# An antibody Fv against Haematobacter TatB

The target was a protein from Haematobacter annotated as preprotein translocase subunit TatB, possibly a single domain of it. The binder was an antibody Fv. All structures and binding effects described here were computed, not measured.

Target sequence: MWDEDLDARDLRCPLPALRAQKRLARLSPGKVLRVLATDPMARIDIPHFCTETGHRLLESHENGVEITFLIQARG

Starting Fv: VH: QVQLQESGGGLVQPRGSLKLSCAASGFDFRSYTMNWVRQAPGKGLEWVARIVRYKFGGATYYADSVRDRFTISRDDSQSMLYLQMNNLKTEDTGIYYCVRFLFDNHDDYWGQGTTLTVSS VL: DIQLTQSPSSLAVSAGEKVTMNCKSSQNLLENVFKQNFLAWYRQKPGQSPKLLIYWASKRASGVPDRFTGSGSGTDFTLTISSVQAEDLAVYYCKQYLGLVTFGGGTKLEIK

Co-folded model of the target and the binder:
């Protein structure tokens, strides 16, 4: 379950993380953002971004070239 | 070889201000998230502030004890990390370390520290 | 806000003895994507900056002797020194990095 979507497909890193931060900063603590990405570097960038900013990466999964992240806002 | 060198510590009266600097060398500074950690005399380590690397937008984070009084900043062109400290309190006394934490690299890098004394 | 509690606060042992110290976290530190516990151990010798010993709860950092062993998962973590050396006189800290960094209060190790 998630509360909002961010479509970051076709964006090159670090843009998916930067767009995600902008959205996550406005979410109430505990709300979940689903981020869609296609740049393979997102496998590295999004987890590091979450660790460095304190947002919680709940899930990450791949379907073909598409990578889906569920990120819980720290607040 | 990675090196972090802090400077700018000294003796300051309460409610005063001081700016710490950290000169970084031996690595691509703008590619790394940087932190300040402090240690009061005879006490444990306390994380103070973080500035996220350029790639992730340079967001800043602070411990509750320093929020709104301290400002972390960086100059990637000069490979410098800064900590502007305002409205200083006696409990801010301690050694301040410039730190590069890496969770997927099994080495951290710490400077030697610079000492701040806040005393009337 | 993730709190870390270390125990004991201090201890003294003879060289060659085994030492165990603990770190308890207020939250589970197992990160869901990396499948690693985001818990580290540091040694701070007198007058020196802290040095990383263990990351991911159990992995020794480069150059760290194999007498240092980290173990545990979730909320309960242990640092073991199998045969204490004189140079191990230090304060030991745990650190979590799942959220914004916090440190434990430290365990001071003295060598008789």
């Amino acid at each position: 379950m998630w509360d909002e979507d961010l479509d970051a497909r076709d964006l090159r890193c670090p843009l998916p993380a930067l767009r995600a931060q902008k959205r996550l900063a406005r979410l109430s603590p505990g709300k979940v953002l689903r981020v869609l990405a296609t740049d393979p570097m997102a496998r590295i960038d999004i987890p590091h971004f979450c660790t460095e900013t304190g947002h919680r990466l709940l899930e990450s999964h791949e379907n073909g070239v598409e990578i889906t992240f569920l990120i819980q806002a720290r607040g | 070889q990675v090196q972090l060198q802090e400077s700018g510590g000294g003796l300051v009266q309460p409610r005063g201000s001081l700016k710490l600097s950290c000169a970084a060398s031996g690595f691509d500074f703008r590619s790394y998230t940087m932190n300040w950690v402090r240690q009061a005399p005879g006490k444990g380590l306390e994380w103070v502030a973080r500035i996220v690397r350029y790639k992730f937008g340079g967001a800043t984070y602070y411990a509750d004890s320093v929020r709104d009084r301290f400002t972390i900043s960086r100059d990637d062109s000069q490979s410098m990390l800064y900590l502007q400290m305002n409205n200083l309190k006696t409990e801010d006394t301690g050694i301040y370390y410039c730190v590069r934490f890496l969770f997927d690299n099994h080495d951290d890098y710490w400077g030697q520290g610079t000492t701040l004394t806040v005393s009337s | 806000d993730i709190q870390l509690t270390q125990s004991p606060s201090s201890l003294a042992v003879s060289a060659g003895e085994k030492v165990t110290m603990n770190c308890k976290s207020s939250q589970n530190l197992l990160e869901n994507v990396f499948k690693q516990n985001f818990l580290a151990w540091y040694r701070q010798k007198p007058g020196q900056s802290p040095k990383l010993l263990i990351y991911w709860a159990s992995k020794r950092a480069s150059g760290v002797p194999d007498r240092f062993t980290g173990s545990g998962s979730g909320t309960d973590f242990t640092l073991t020194i199998s045969s204490v050396q004189a140079e191990d006189l230090a304060v030991y800290y745990c650190k979590q990095y799942l959220g914004l960094v916090t440190f434990g209060g430290g365990t001071k190790l003295e060598i008789k």

The prefixes H: and L: mark the binder's heavy and light chains, each numbered sequentially, and target residues carry no prefix. Each variant was made from, and compared with, the best design so far, called the incumbent.

The site centred on a helix bearing D45, P47, H48, F49, T51, E52 and T53. It was flanked by the loop residue P14, by A17, L18 and Q21 of another helix, and by a strand running from R56 to S60.

## CDR-H2 and CDR-H3 on the helical face

The first variant was H:R50H/H:F56R. H:R50 had hydrogen-bonded to the backbone of E52, while H:F56 lay against A17, D45, H48, F49 and E52. Swapped into the incumbent, the pair severely impaired predicted binding. No reliable pose emerged. A shorter reach toward E52 or a charge in place of the phenyl ring could have been responsible.

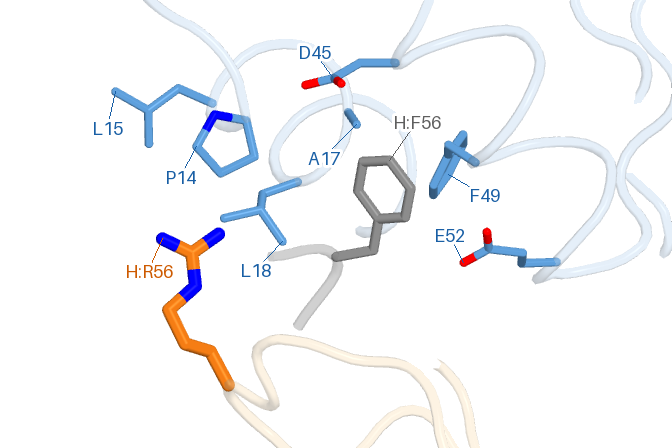
H:F56R overlaid on the earlier pose near A17, D45, F49 and E52, with the old side chain gray, the new one orange and target residues blue. Only one of the repeated predictions is pictured each time, with dashes for its possible hydrogen bonds; the text follows the consensus of the predictions, so the two can differ.

H:F56K/H:D104L replaced the same ring along with a CDR-H3 aspartate that had hydrogen-bonded to H48. For modelled binding, the combination was harmful. The Fv again could not be placed with confidence, and the costs of the two mutations could not be separated.

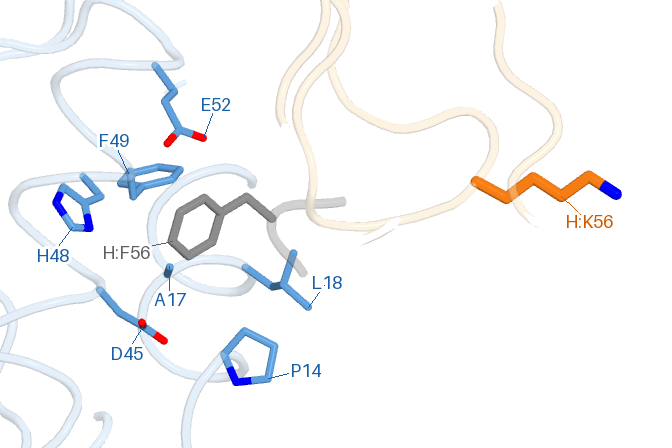
H:F56K overlaid on the earlier pose near A17, D45, H48 and F49.

## The light-chain loops

L:E31Q altered a CDR-L1 glutamate that had only grazed L57. The expected effect on affinity was strongly beneficial, and the variant became the incumbent. The glutamine formed a hydrogen bond to the backbone of L57. An amide can donate such a bond where a carboxylate cannot, and it is cheaper to desolvate, so either property may have helped.

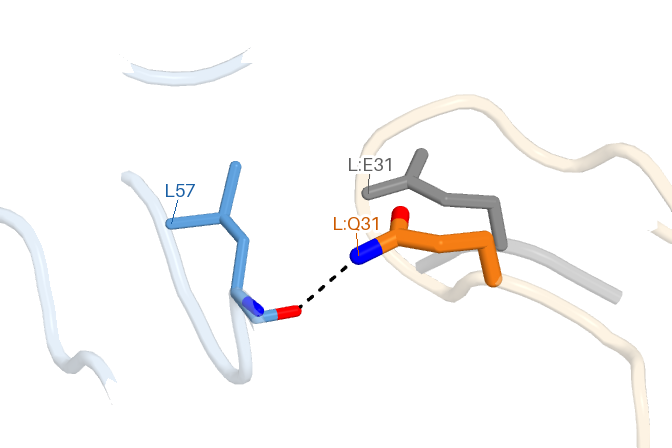
L:E31Q beside target L57.

L:Y97K changed a CDR-L3 tyrosine in marginal contact with T51. Compared with the incumbent, it produced looser predicted binding. The lysine touched T51 just as lightly, so the contacts did not explain the loss. The ring may have supported the neighbouring loops.

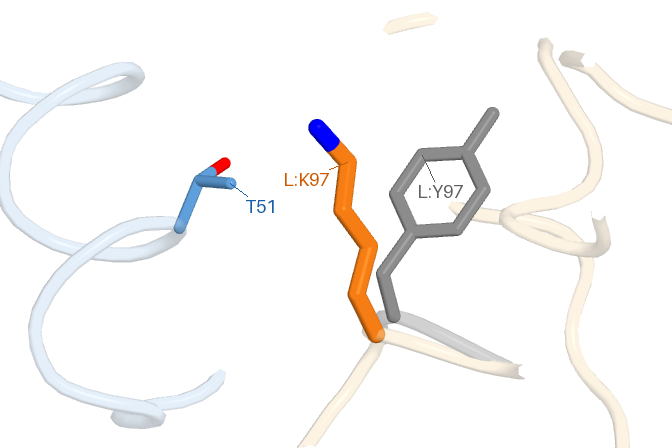
L:Y97K beside target T51.

## The heavy chain across both helices

In H:T33R/H:K55L, the original threonine had hydrogen-bonded to E52, and the lysine had rested on P14 while forming a salt bridge with D45. Introduced together, the mutations greatly weakened computed binding. The model gave no dependable pose. Crowding near E52 and loss of a polar partner for D45 were both plausible causes.

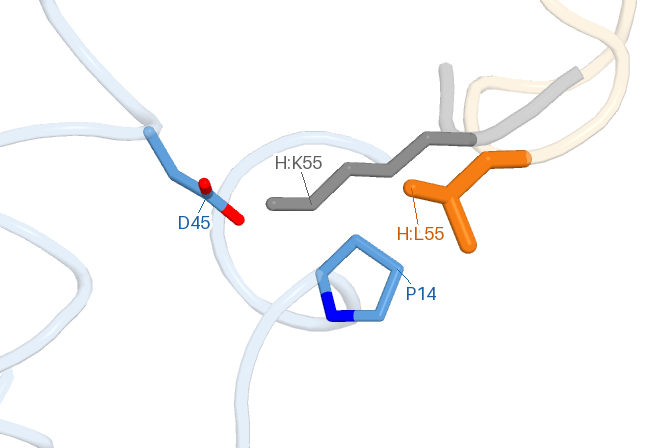
H:K55L overlaid on the earlier pose beside P14 and D45.

H:F56Y/L:V33R added a hydroxyl to the ring nestled among P14, A17, D45, H48, F49 and E52, and replaced a valine lying on L57, E59 and S60. The pair was predicted to be very harmful to binding. Without a trustworthy pose, neither the hydroxyl nor the bulky arginine could be singled out.

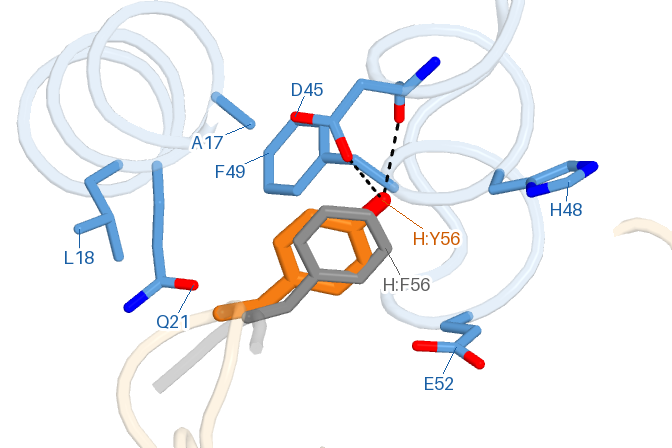
H:F56Y with target A17, Q21, D45, F49 and E52.

H:F56S, made alone, exchanged that same nestled ring for a small polar group. The computed effect on affinity was detrimental. The pose shifted, and the serine met K22. H:K55 left P14 and D45, and H:Y61 lost its hydrogen bond to Q21. In return, H:R53 paired with D45, H:R50 bonded to the T51 backbone and H:T33 pressed against E52. These gains apparently could not replace the ring's broad packing.

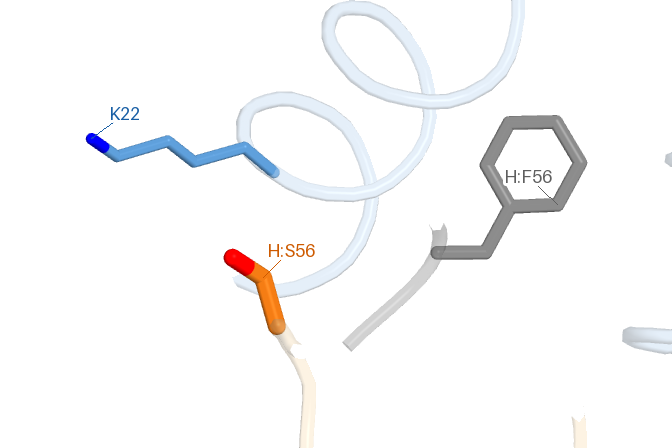
H:F56S near K22, with the old binder overlaid on the new pose.

H:G57S gave a side chain to a glycine that had brushed L18. Relative to the incumbent, modelled binding was looser. The serine hydrogen-bonded to Q21, but H:Y61 lost its own bond to that residue. The exchange probably gained little, while sacrificing glycine's backbone freedom.

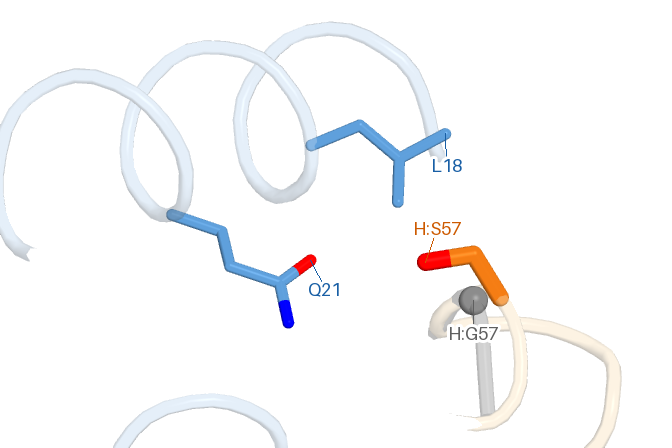
H:G57S beside target L18 and Q21.

H:F56Y/H:G57A changed both the ring between the helices and the adjacent glycine near L18. Placed in the incumbent, the pair impaired predicted binding. The tyrosine kept A17, D45, F49 and E52 and hydrogen-bonded to the side chain and backbone of D45, but no longer lay against P14 or H48. The alanine still only skimmed L18. Poorer seating of the ring or a strained loop may have outweighed the new bonds.

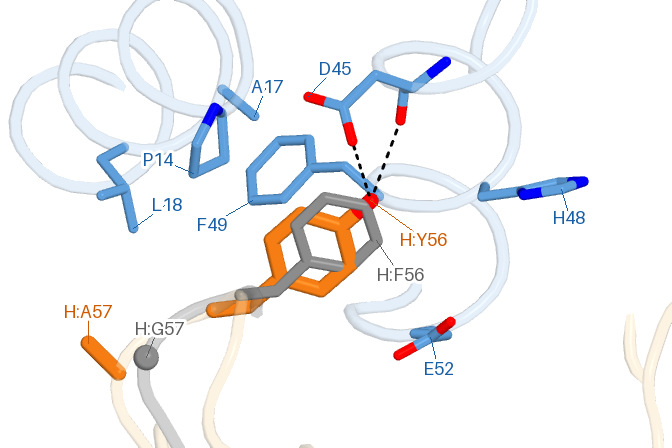
H:F56Y/H:G57A with target P14, L18, D45, H48 and F49.

## The rim and the CDR-H2 turn

H:A59T/L:F34Q replaced an alanine that scarcely reached Q21 and a phenylalanine that rested on P47. For predicted binding the pair was beneficial, and it joined L:E31Q in the incumbent. The threonine made only faint contact with T53, as did the glutamine with P47. The hydrogen bonds from H:Y61 to Q21 and from L:Q31 to L57 disappeared. The contacts thus left the gain unexplained, and neither mutation could be credited alone.

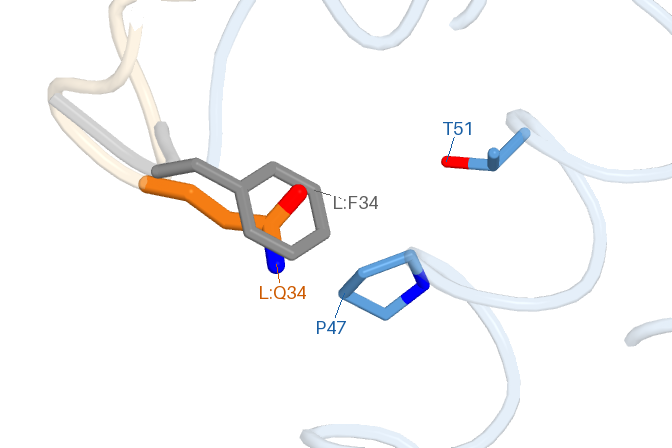
L:F34Q beside target P47 and T51.

H:G57V put a branched side chain on the glycine bordering L18. Set against the incumbent, it gave much looser computed binding. The valine found no stable partner. H:F56 moved from D45 and H48 toward L18 and Q21, and H:K55 lost its salt bridge to D45. Together with the serine and alanine variants, this suggested that the turn needed glycine to position its neighbours.

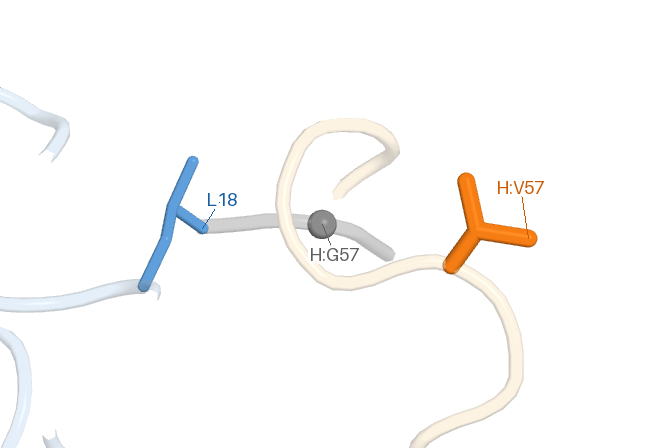
H:G57V beside target L18.

H:F56L substituted an aliphatic group for the ring that bridged from P14 and A17 to the central helix. The expected effect on affinity was strongly detrimental. Leucine retained only A17 and F49, H:V52 came away from E52, and H:R53 replaced H:K55 as the salt-bridge partner of D45. Hydrophobicity alone seemed insufficient for a surface suited to a broad, flat ring.

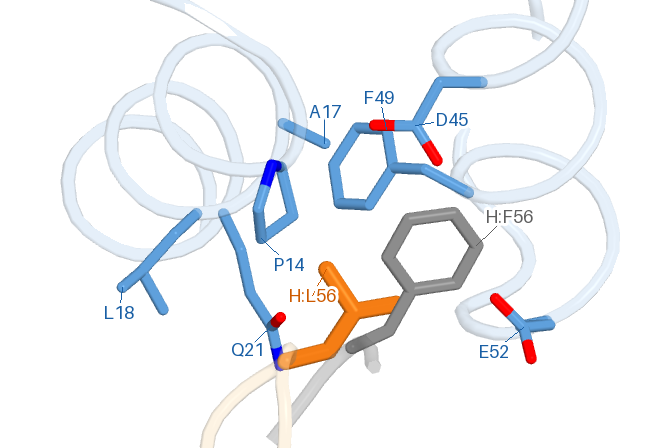
H:F56L with target P14, A17, D45, F49 and E52.

## Polar residues of the central helix

H:T33R, now on its own, replaced the threonine that sat against E52 and hydrogen-bonded to it. Compared with the incumbent, it produced far looser predicted binding. No convincing pose was found. Although arginine complements glutamate in charge, it was probably too large for this position. It could also have accounted for the earlier H:T33R/H:K55L result, leaving the effect of that leucine unknown.

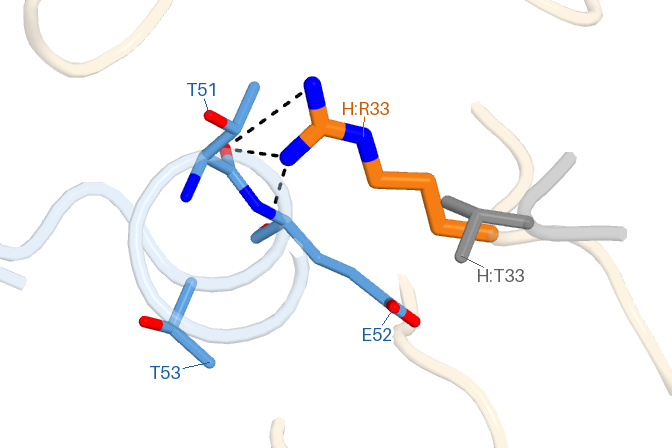
H:T33R with target T51, E52 and T53.

L:F38Y added a hydroxyl to a CDR-L1 ring lying against T51. Swapped into the incumbent, it left modelled binding about the same and was not kept. The tyrosine preserved the T51 contact, suggesting that either ring served. Elsewhere, H:R67 came close to the like-charged R74, with no evident net cost.

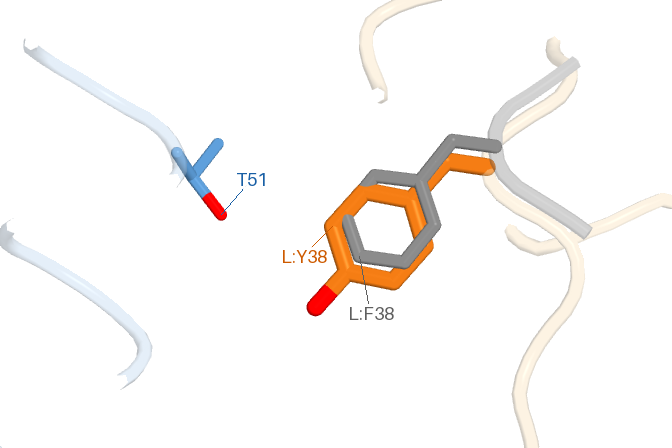
L:F38Y beside target T51.

H:K55Y replaced the lysine that lay along P14 and paired with D45. For predicted binding the mutation was beneficial, and it was carried forward. The tyrosine packed against P14 and D45 and hydrogen-bonded to D45. H:R53 lost its packing against E52 but kept the salt bridge. A rigid ring with a hydroxyl may have covered this patch better than a flexible cation, while still satisfying the carboxylate.

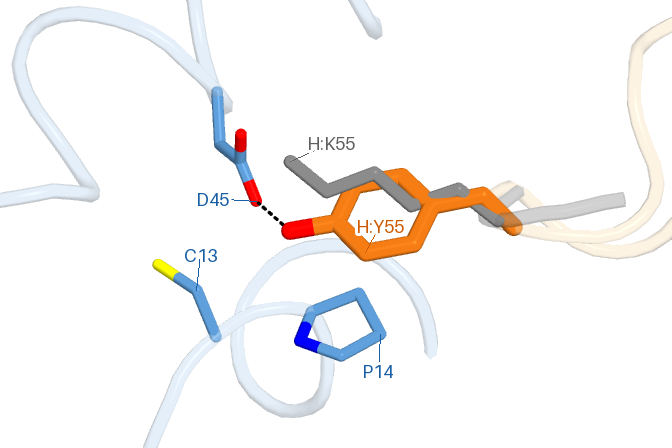
H:K55Y with target C13, P14 and D45.

## The assembled interface

The best design overall was H:K55Y/H:A59T/L:E31Q/L:F34Q. It was predicted to bind far better than the starting Fv, and its interface was modelled with confidence.

Final Fv: VH: QVQLQESGGGLVQPRGSLKLSCAASGFDFRSYTMNWVRQAPGKGLEWVARIVRYYFGGTTYYADSVRDRFTISRDDSQSMLYLQMNNLKTEDTGIYYCVRFLFDNHDDYWGQGTTLTVSS VL: DIQLTQSPSSLAVSAGEKVTMNCKSSQNLLQNVQKQNFLAWYRQKPGQSPKLLIYWASKRASGVPDRFTGSGSGTDFTLTISSVQAEDLAVYYCKQYLGLVTFGGGTKLEIK

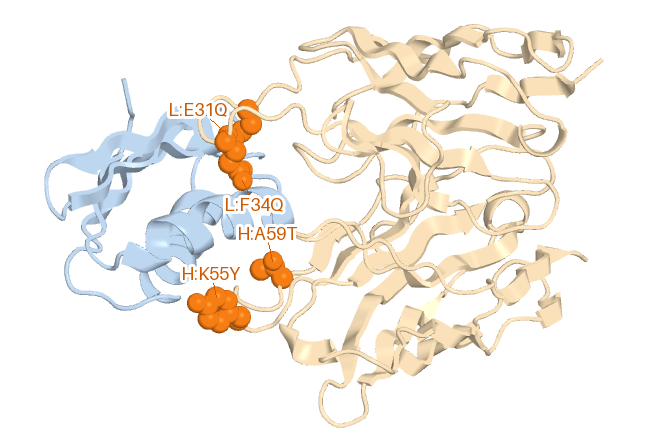
The whole final complex, with the target pale blue, the binder pale orange and side chains that differ from the start as orange spheres.

The predictions favoured an interface built around CDR-H2: phenylalanine at H:56 between the helices, glycine at H:57 beside it, and tyrosine at H:55 to cover P14 and hydrogen-bond to D45. E52 was held by the small, polar H:T33 together with H:R50, H:V52 and H:R53, while H:F103 and H:D104 lay against H48. Of the positions facing E52 and H48 outside H:56, only H:33 was varied alone.

On the light chain, the models preferred a neutral amide to an acid at L:31 and tyrosine to lysine at L:97, and accepted phenylalanine or tyrosine at L:38. Glutamine at L:34 and threonine at H:59 were supported only as a pair. L:Q27, L:V33 and L:L98 met the strand, and L:L100 covered G54 and R74.

The changes to avoid, by these predictions, were a smaller, nonaromatic residue at H:56, a side chain at H:57 and a long cation at H:33. Charged residues or tyrosine at H:56 also fared poorly, though they were tried only alongside other mutations. New hydrogen bonds and salt bridges did not rescue predicted binding in any variant that disturbed the ring's packing between the helices.